# Mutating a nanobody against a BrnT family toxin

The starting design was a nanobody (VHH) of 125 residues, and it had no reliably predicted way of sitting on its target, a BrnT family toxin from Rhizobium. Every structure and binding outcome below was computed, and none was measured.

Target sequence: MKIGGFDWDNGNWPKCGKHGLSKSQIESIFDGDVRVLDDSSDRDEEHRYRGIGKDGDDRYTFIVFCLRRKNRLTLLRPVSARYMHAKEVRHLEQQKA

Starting nanobody: QVQLQESGGGLVQAGGSLRLSCAASGRTDGLQSMGWFRKAPGKEREFVAAILKLLGRIYYADSVKGRFAFSRDNAKNTVYLQMNSLKPEDTAVYYCVASNYFNLRPPRESTYKYWGQGTQVTVSS

In silico complex, binder last:
Amino acid sequence: MKIGGFDWDNGNWPKCGKHGLSKSQIESIFDGDVRVLDDSSDRDEEHRYRGIGKDGDDRYTFIVFCLRRKNRLTLLRPVSARYMHAKEVRHLEQQKA
Amino acid sequence: QVQLQESGGGLVQAGGSLRLSCAASGRTDGLQSMGWFRKAPGKEREFVAAILKLLGRIYYADSVKGRFAFSRDNAKNTVYLQMNSLKPEDTAVYYCVASNYFNLRPPRESTYKYWGQGTQVTVSS
Repeated sequence: MKIGGFDWDNGNWPKCGKHGLSKSQIESIFDGDVRVLDDSSDRDEEHRYRGIGKDGDDRYTFIVFCLRRKNRLTLLRPVSARYMHAKEVRHLEQQKA
Repeated sequence: QVQLQESGGGLVQAGGSLRLSCAASGRTDGLQSMGWFRKAPGKEREFVAAILKLLGRIYYADSVKGRFAFSRDNAKNTVYLQMNSLKPEDTAVYYCVASNYFNLRPPRESTYKYWGQGTQVTVSS
């Protein structure tokens, strides 16, 4: 299975950017490490994953995304993204270094 | 927590093959990546190969591409490293690694929270 890129259409954009992140900032989150917060059961294409990652400017983000399969390719479909608030970041940093 | 059990190391002549296995147990349902690092004497730990669970994408270090083959069974709790055409420079302790983190590029050492105890691979000339 190979990644064919990101899946953007009117169903998730500009909605995914409503908290101020651009497509390129959202995509950059996946160039780094994303901690997945919940179990995945990918029985269907709309299973949503919640994650914590960082954008290209090293800012912590919450991101929701799913995977779509098209023509032997898997596309990453962002659903929502936002920057974490300062108190959320402090809590995250305190839990386990 | 997650425990990793490695097997398959040993002594082999140059040009030979070995197959490493790593079984994960414990709270494995949150794992997003499993893979292998190695440490040779006097060198830093080096990435060898890993899989990203969500994507099924396998990454290899350039030094092992074409010689090593990474695989996972259908249970997704065991990974294998088939090492072919072994060279003396492949001599190292091989560590199985696992992480709850996901990304689209080869994971860095700091990505991995869980490490096995390591298995020695020695390649004689």

Residues are numbered sequentially along each chain, with no antibody numbering scheme. All mutations were in the binder. Each candidate was built from, and compared with, the best design up to that point, called the working design.

## L55→G and T111→S

Bearing L55→G in CDR2 and T111→S in CDR3, the binder was predicted to bind the target less strongly. Both mutations trimmed side chains, and glycine also makes a backbone more flexible. Neither this candidate nor the starting design had a dependable pose, so no contact could explain the decline. The starting design remained the working design.

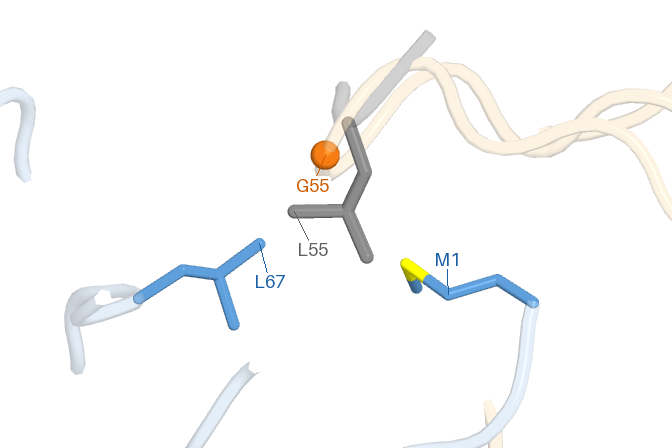
L55→G near target M1 and L67, with the old binder laid onto the new pose; in all close-ups the old side chain is gray, the new one orange and the target's residues blue. The close-ups each come from a single predicted structure, whose polar contacts are dashed; the description keeps to bonds found in a majority of the models.

## R105→I

As a result of R105→I in CDR3, predicted affinity was lost. A long, positively charged side chain gave way to a branched hydrophobic one. The binder's placement stayed uncertain, which left the cause unknown, and R105 was retained.

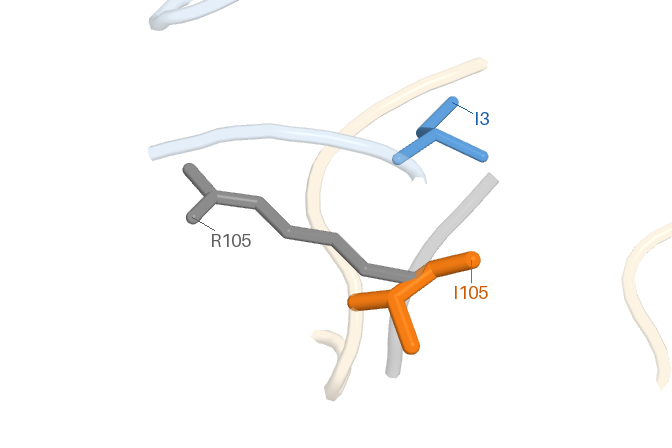
R105→I near target I3, with the old binder laid onto the new pose.

## D29→I, F102→S and T111→Y

The combined effect of D29→I in CDR1 and F102→S and T111→Y in CDR3 on predicted binding was negative. The candidate shed a negative charge, lost an aromatic ring at one CDR3 position and gained one at another. Again there was no trustworthy interface to interpret, and the set was discarded.

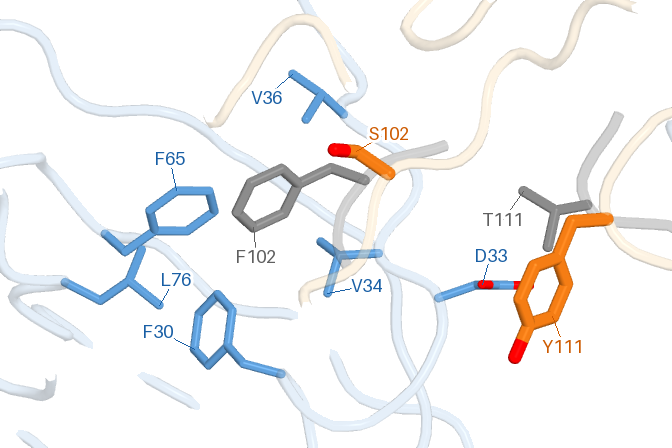
F102→S and T111→Y with target F30, D33, V34, V36, F65 and L76.

## D29→N and K53→I

With D29→N in CDR1 and K53→I in CDR2, the binder was expected to bind more strongly. It also settled into a defined pose, in which binder N29 grazed target D39 and binder I53 brushed target R43.

Each mutation removed a charge near a target residue of the same sign, so relief of repulsion was a plausible reason. The contacts were light, however, and neither mutation could be credited separately. This candidate became the working design.

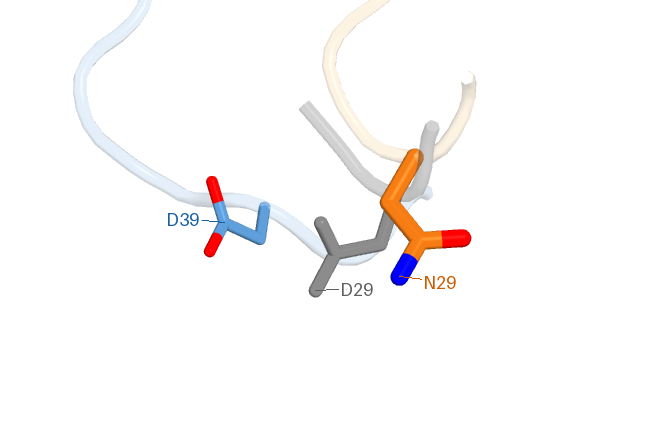
D29→N beside target D39.

## R57→M

Modelled affinity fell as a result of R57→M in CDR2. The arginine had rested against target I3, and methionine reached both I3 and K2 on the target. Elsewhere, binder L54 lost its hydrophobic contact with target L67. That loss may have outweighed the new contact, a reminder that a mutation can disturb its neighbours. R57 stayed.

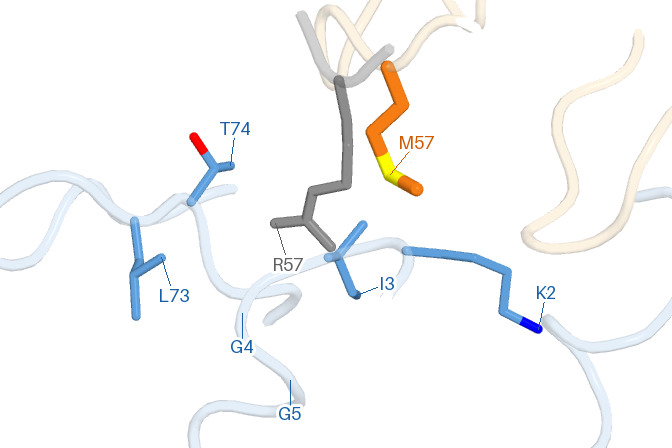
R57→M with target K2, I3, G4, G5, L73 and T74.

## I53→R

The effect of I53→R in CDR2 on computed binding was negative. Isoleucine had lain lightly against target R43, whereas with arginine the binder no longer had a well-defined pose. The designs with lysine here had also lacked one, suggesting that a positive charge was unwelcome so close to a target arginine. The working design kept I53.

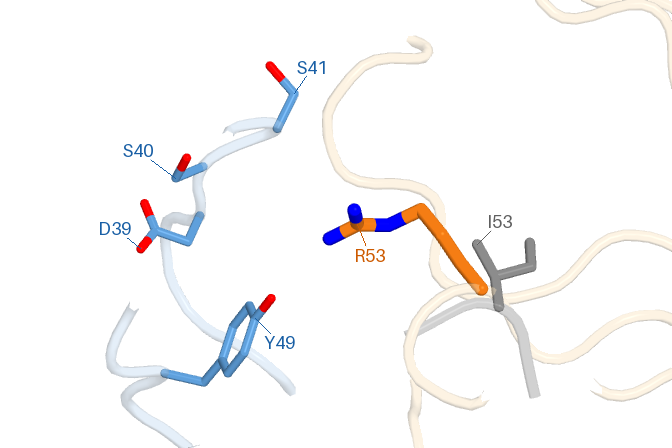
I53→R with target D39, S40, S41 and Y49.

## T111→D

Carrying T111→D in CDR3, the binder was predicted to bind more strongly. Threonine had touched target D33 and formed a hydrogen bond with it. Aspartate instead put a negative charge beside that acidic residue, which would ordinarily be unfavorable.

Nearby, binder F102 gained contact with target V34, while binder N103 lost contact with target G32. A shift of the loop may have helped, but the contacts did not clearly explain the gain. D111 entered the working design.

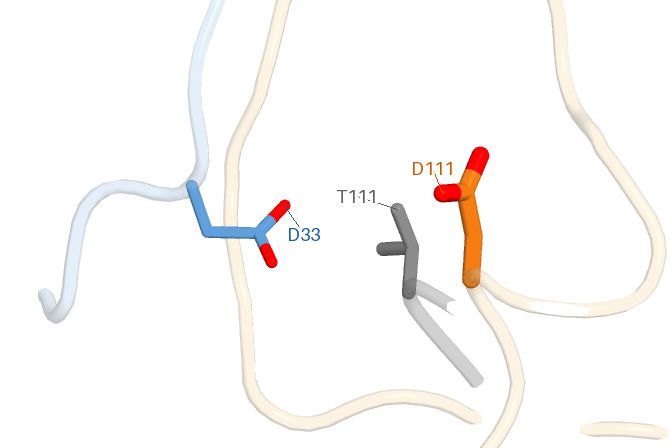
T111→D beside target D33.

## Q32→F and N103→S

As a result of Q32→F in CDR1 and N103→S in CDR3, a great deal of predicted affinity was lost. Binder Q32 had leaned on target V36 and hydrogen-bonded to target S40, and binder N103 had hydrogen-bonded to target D33. After the mutations, the pose became unreliable.

Phenylalanine has no side-chain group for such a bond, and serine has less reach than asparagine. Either change could have mattered, and both were dropped.

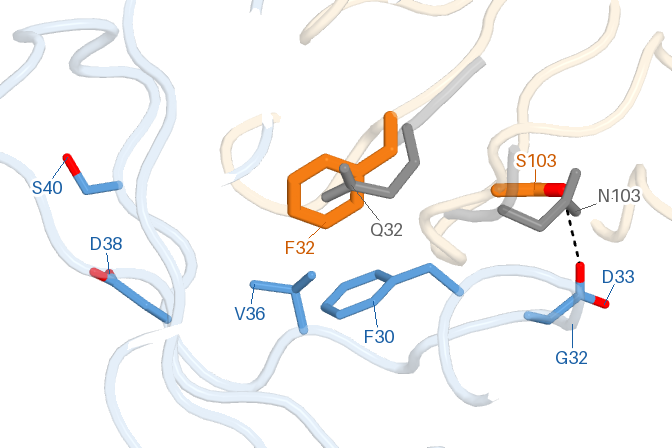
N103→S and Q32→F with target F30, G32, D33, V36, D38 and S40.

## F102→L

The effect of F102→L in CDR3 on modelled binding was positive. Phenylalanine had pressed against target F30, V34 and L76. Leucine kept the contact with F30 and the backbone-to-backbone hydrogen bond to V34, but its other partners became target V36 and F65. Binder L55 now reached target L76 and made a hydrogen bond involving backbone with target T74.

The smaller, more flexible leucine seemed to fit this hydrophobic patch better, perhaps leaving room for CDR2 to close in. L102 joined the working design.

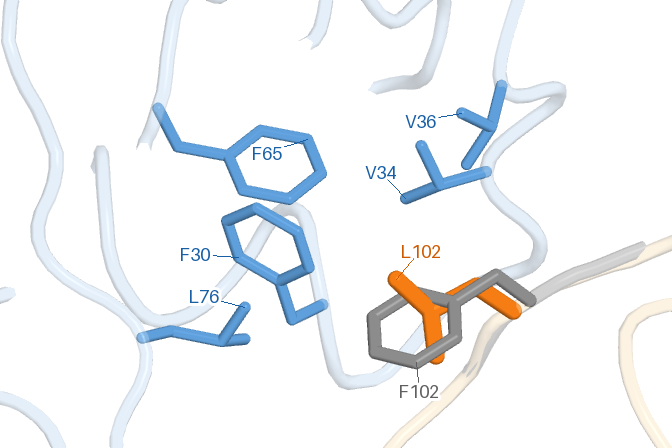
F102→L with target F30, V34, V36, F65 and L76.

## L55→I and L102→I

Bearing L55→I in CDR2 and L102→I in CDR3, the binder was expected to bind far less strongly. Binder I55 preserved the interactions with target T74 but lost target L76. Binder I102 held its backbone bond to target V34 and lay against that residue, but gave up target F30, V36 and F65. A new contact between binder Y101 and target V34 did not compensate.

Isoleucine has the same atoms as leucine but branches nearer the backbone. The lost contacts suggested that shape mattered as well as hydrophobicity, although the penalty could not be divided between the positions. Both leucines stayed.

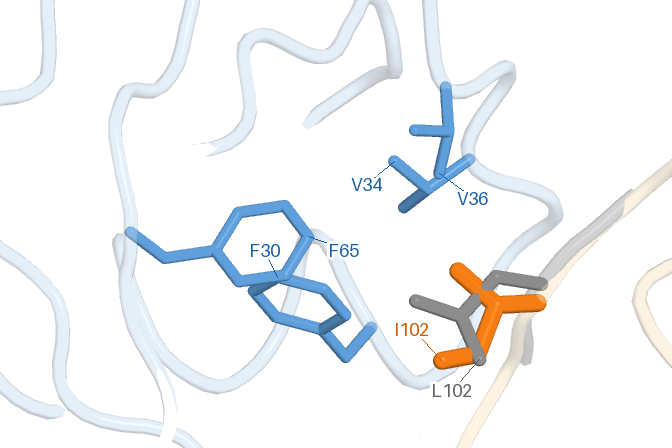
L102→I with target F30, V34, V36 and F65.

## Q32→E, Y101→D and L104→R

Computed affinity dropped sharply as a result of Q32→E in CDR1 together with Y101→D and L104→R in CDR3. Binder Q32 had contacted target V36 and S40, and binder Y101 had lain along target D33 and R35. Binder L104 had nestled among target G4, F6, F30 and L76, with its backbone hydrogen-bonded to that of F30.

The candidate had no credible pose. Arginine among hydrophobic residues was a likely problem, as was aspartate beside target D33, but neither was tested alone. The working design was unchanged.

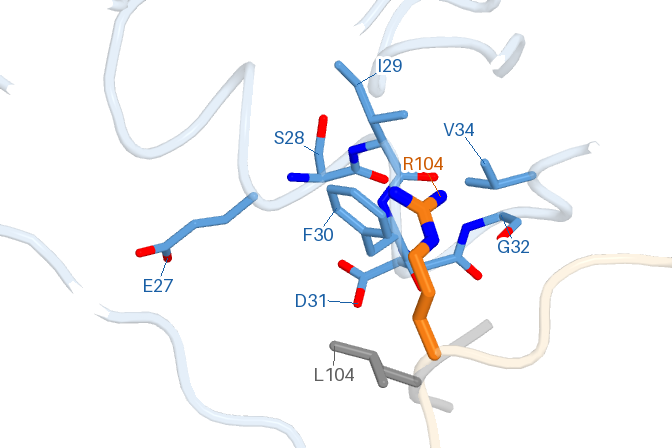
L104→R with target E27, S28, I29, F30, D31, G32 and V34, the variant laid onto the earlier design's pose.

## R57→H and L104→V

The joint effect of R57→H in CDR2 and L104→V in CDR3 on predicted binding was negative. Histidine kept arginine's hydrogen bond to the backbone of target T74 but no longer touched target I3. Valine maintained the backbone bond and contact with target F30, while losing target G4, F6 and L76. Binder L55 also lost its hydrogen bond to target T74.

Both replacements were shorter, so insufficient reach was a reasonable reading, though their shares were unknown. Neither was adopted.

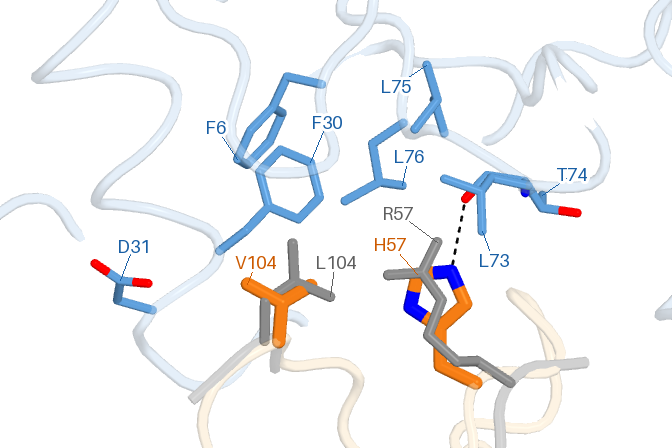
L104→V and R57→H with target F6, F30, D31, L73, T74, L75 and L76.

## P106→V

With P106→V in CDR3, the binder was predicted to bind with about the same strength. Proline had made no consistent contact with the target. Valine touched target M1, and binder L104 gained a backbone-to-backbone hydrogen bond with target I3. These additions at the target's N-terminus brought no clear benefit, and the working design kept P106.

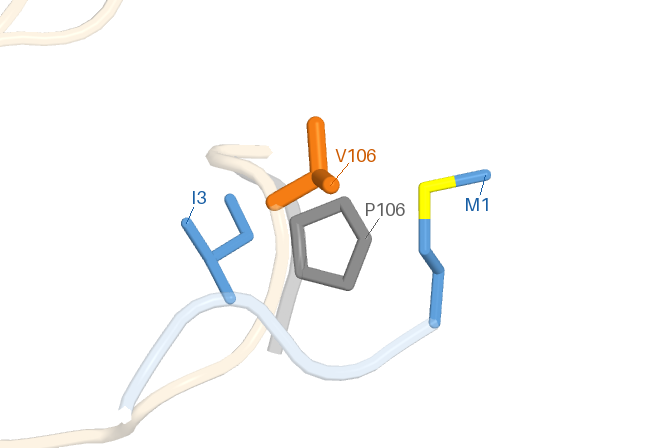
P106→V with target M1 and I3.

## G30→S

As a result of G30→S in CDR1, modelled affinity was neither clearly gained nor lost. Glycine had no lasting partner on the target, and serine only skimmed target S40. So marginal a contact probably contributed little, and binder G30 was left in place.

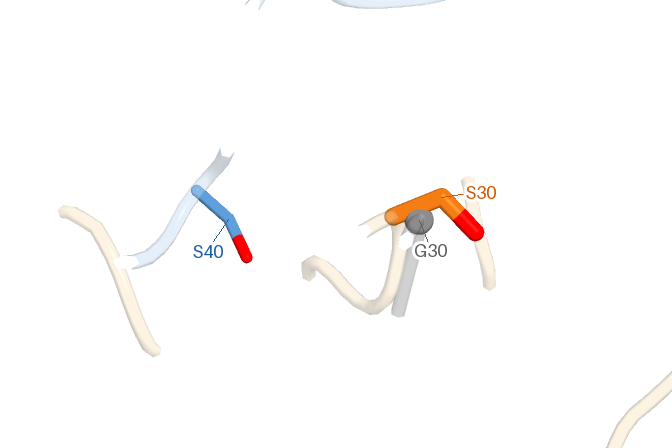
G30→S beside target S40.

## P106→V, P107→S and D111→T

The effect of P106→V, P107→S and D111→T, all in CDR3, on computed binding was positive. Neither proline had engaged the target consistently. Now binder V106 lay against target I3, and binder S107 hydrogen-bonded to the backbone of target M1. The restored T111 made no persistent contact, but it removed the like charge beside target D33.

Other contacts shifted too. Binder Y101, N103 and R105 came to rest against target V34, G32 and D31, respectively. R105 lost its hydrogen bond to the D31 backbone and its salt bridge with target D33, and binder L31 lost a hydrogen bond to target S40.

Replacing both prolines may have freed the loop to meet the target's N-terminus. P106→V alone had been neutral, so the gain appeared to need at least one of the other mutations. This candidate became the working design.

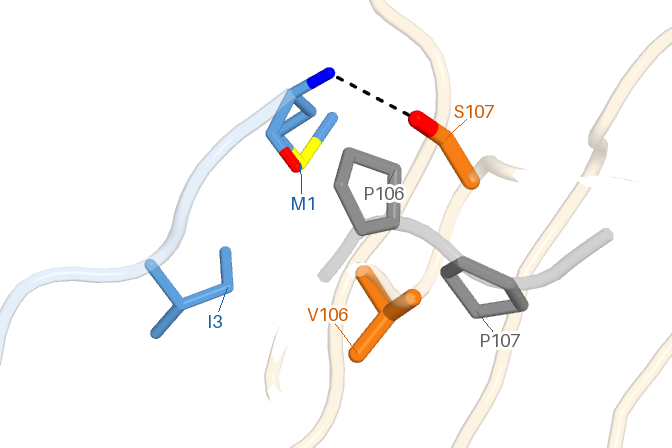
P106→V and P107→S with target M1 and I3.

## Q32→W

Bearing Q32→W in CDR1, the binder was expected to bind with essentially unchanged strength. Glutamine had touched target V36, and tryptophan extended that contact to target Y49 and F65. Meanwhile, binder L54 traded target F65 for R43, binder L102 lost target V36, and binder L55 lost its hydrogen bond to target T74.

The large ring seemed to gain contacts at its neighbours' expense. Its tolerance here also argued against blaming bulk alone for the earlier loss with Q32→F and N103→S. Q32 was retained.

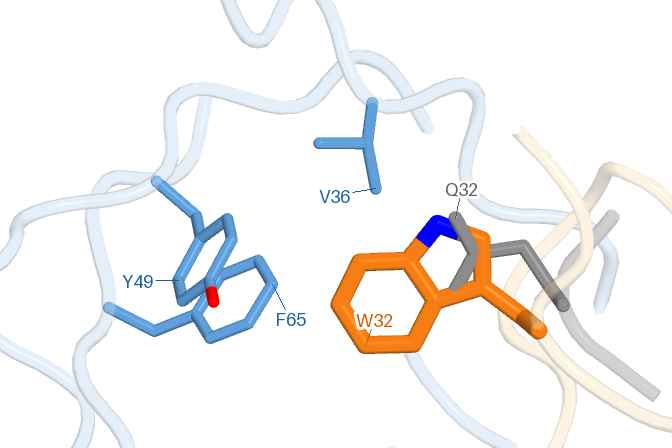
Q32→W with target V36, Y49 and F65.

## The final design

The best design overall was the working design that emerged from P106→V, P107→S and D111→T. It differed from the start by D29→N, K53→I, F102→L, P106→V and P107→S, with position 111 back at threonine. It was predicted to bind far more strongly than the starting design, and its interface was modelled with confidence.

Final nanobody: QVQLQESGGGLVQAGGSLRLSCAASGRTNGLQSMGWFRKAPGKEREFVAAILILLGRIYYADSVKGRFAFSRDNAKNTVYLQMNSLKPEDTAVYYCVASNYLNLRVSRESTYKYWGQGTQVTVSS

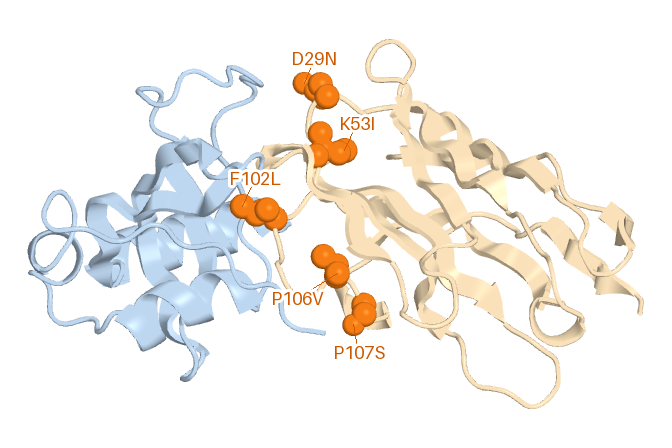
The whole final complex, with the target pale blue, the binder pale orange and the side chains that differ from the start shown as orange spheres.

## What this target wants from a binder

The predictions favored leucines against the target's hydrophobic surface. In CDR3, binder L102 met target F30, V36 and F65, and binder L104 met target F6, F30 and L76, while their backbones hydrogen-bonded to target V34 and F30, respectively. In CDR2, binder L54 covered target Y49, F65 and L67, and binder L55 covered target T74 and L76, all on the target's strands.

Around this core, the models placed side chains suited to a more polar rim. Binder N103 hydrogen-bonded to target D33, and binder K113 formed a salt bridge with it. Binder Y101 lay along target D33 to R35, and binder R105 against target D31. At the target's N-terminus, binder Y59 and V106 supplied nonpolar surface for I3, while binder S107 and R57 hydrogen-bonded to the backbone of M1 and G4, respectively.

The predictions argued against positive charge at binder position 53 and against replacing R57. They also disfavored shorter, differently branched or charged replacements for binder L55, L102 and L104, though that evidence came from combined mutations. Extra contacts from binder positions 30 and 32 brought no predicted gain. Overall, the models favored a hydrophobic core of the right shape, held by backbone hydrogen bonds, with uncharged residues at binder positions 29 and 53.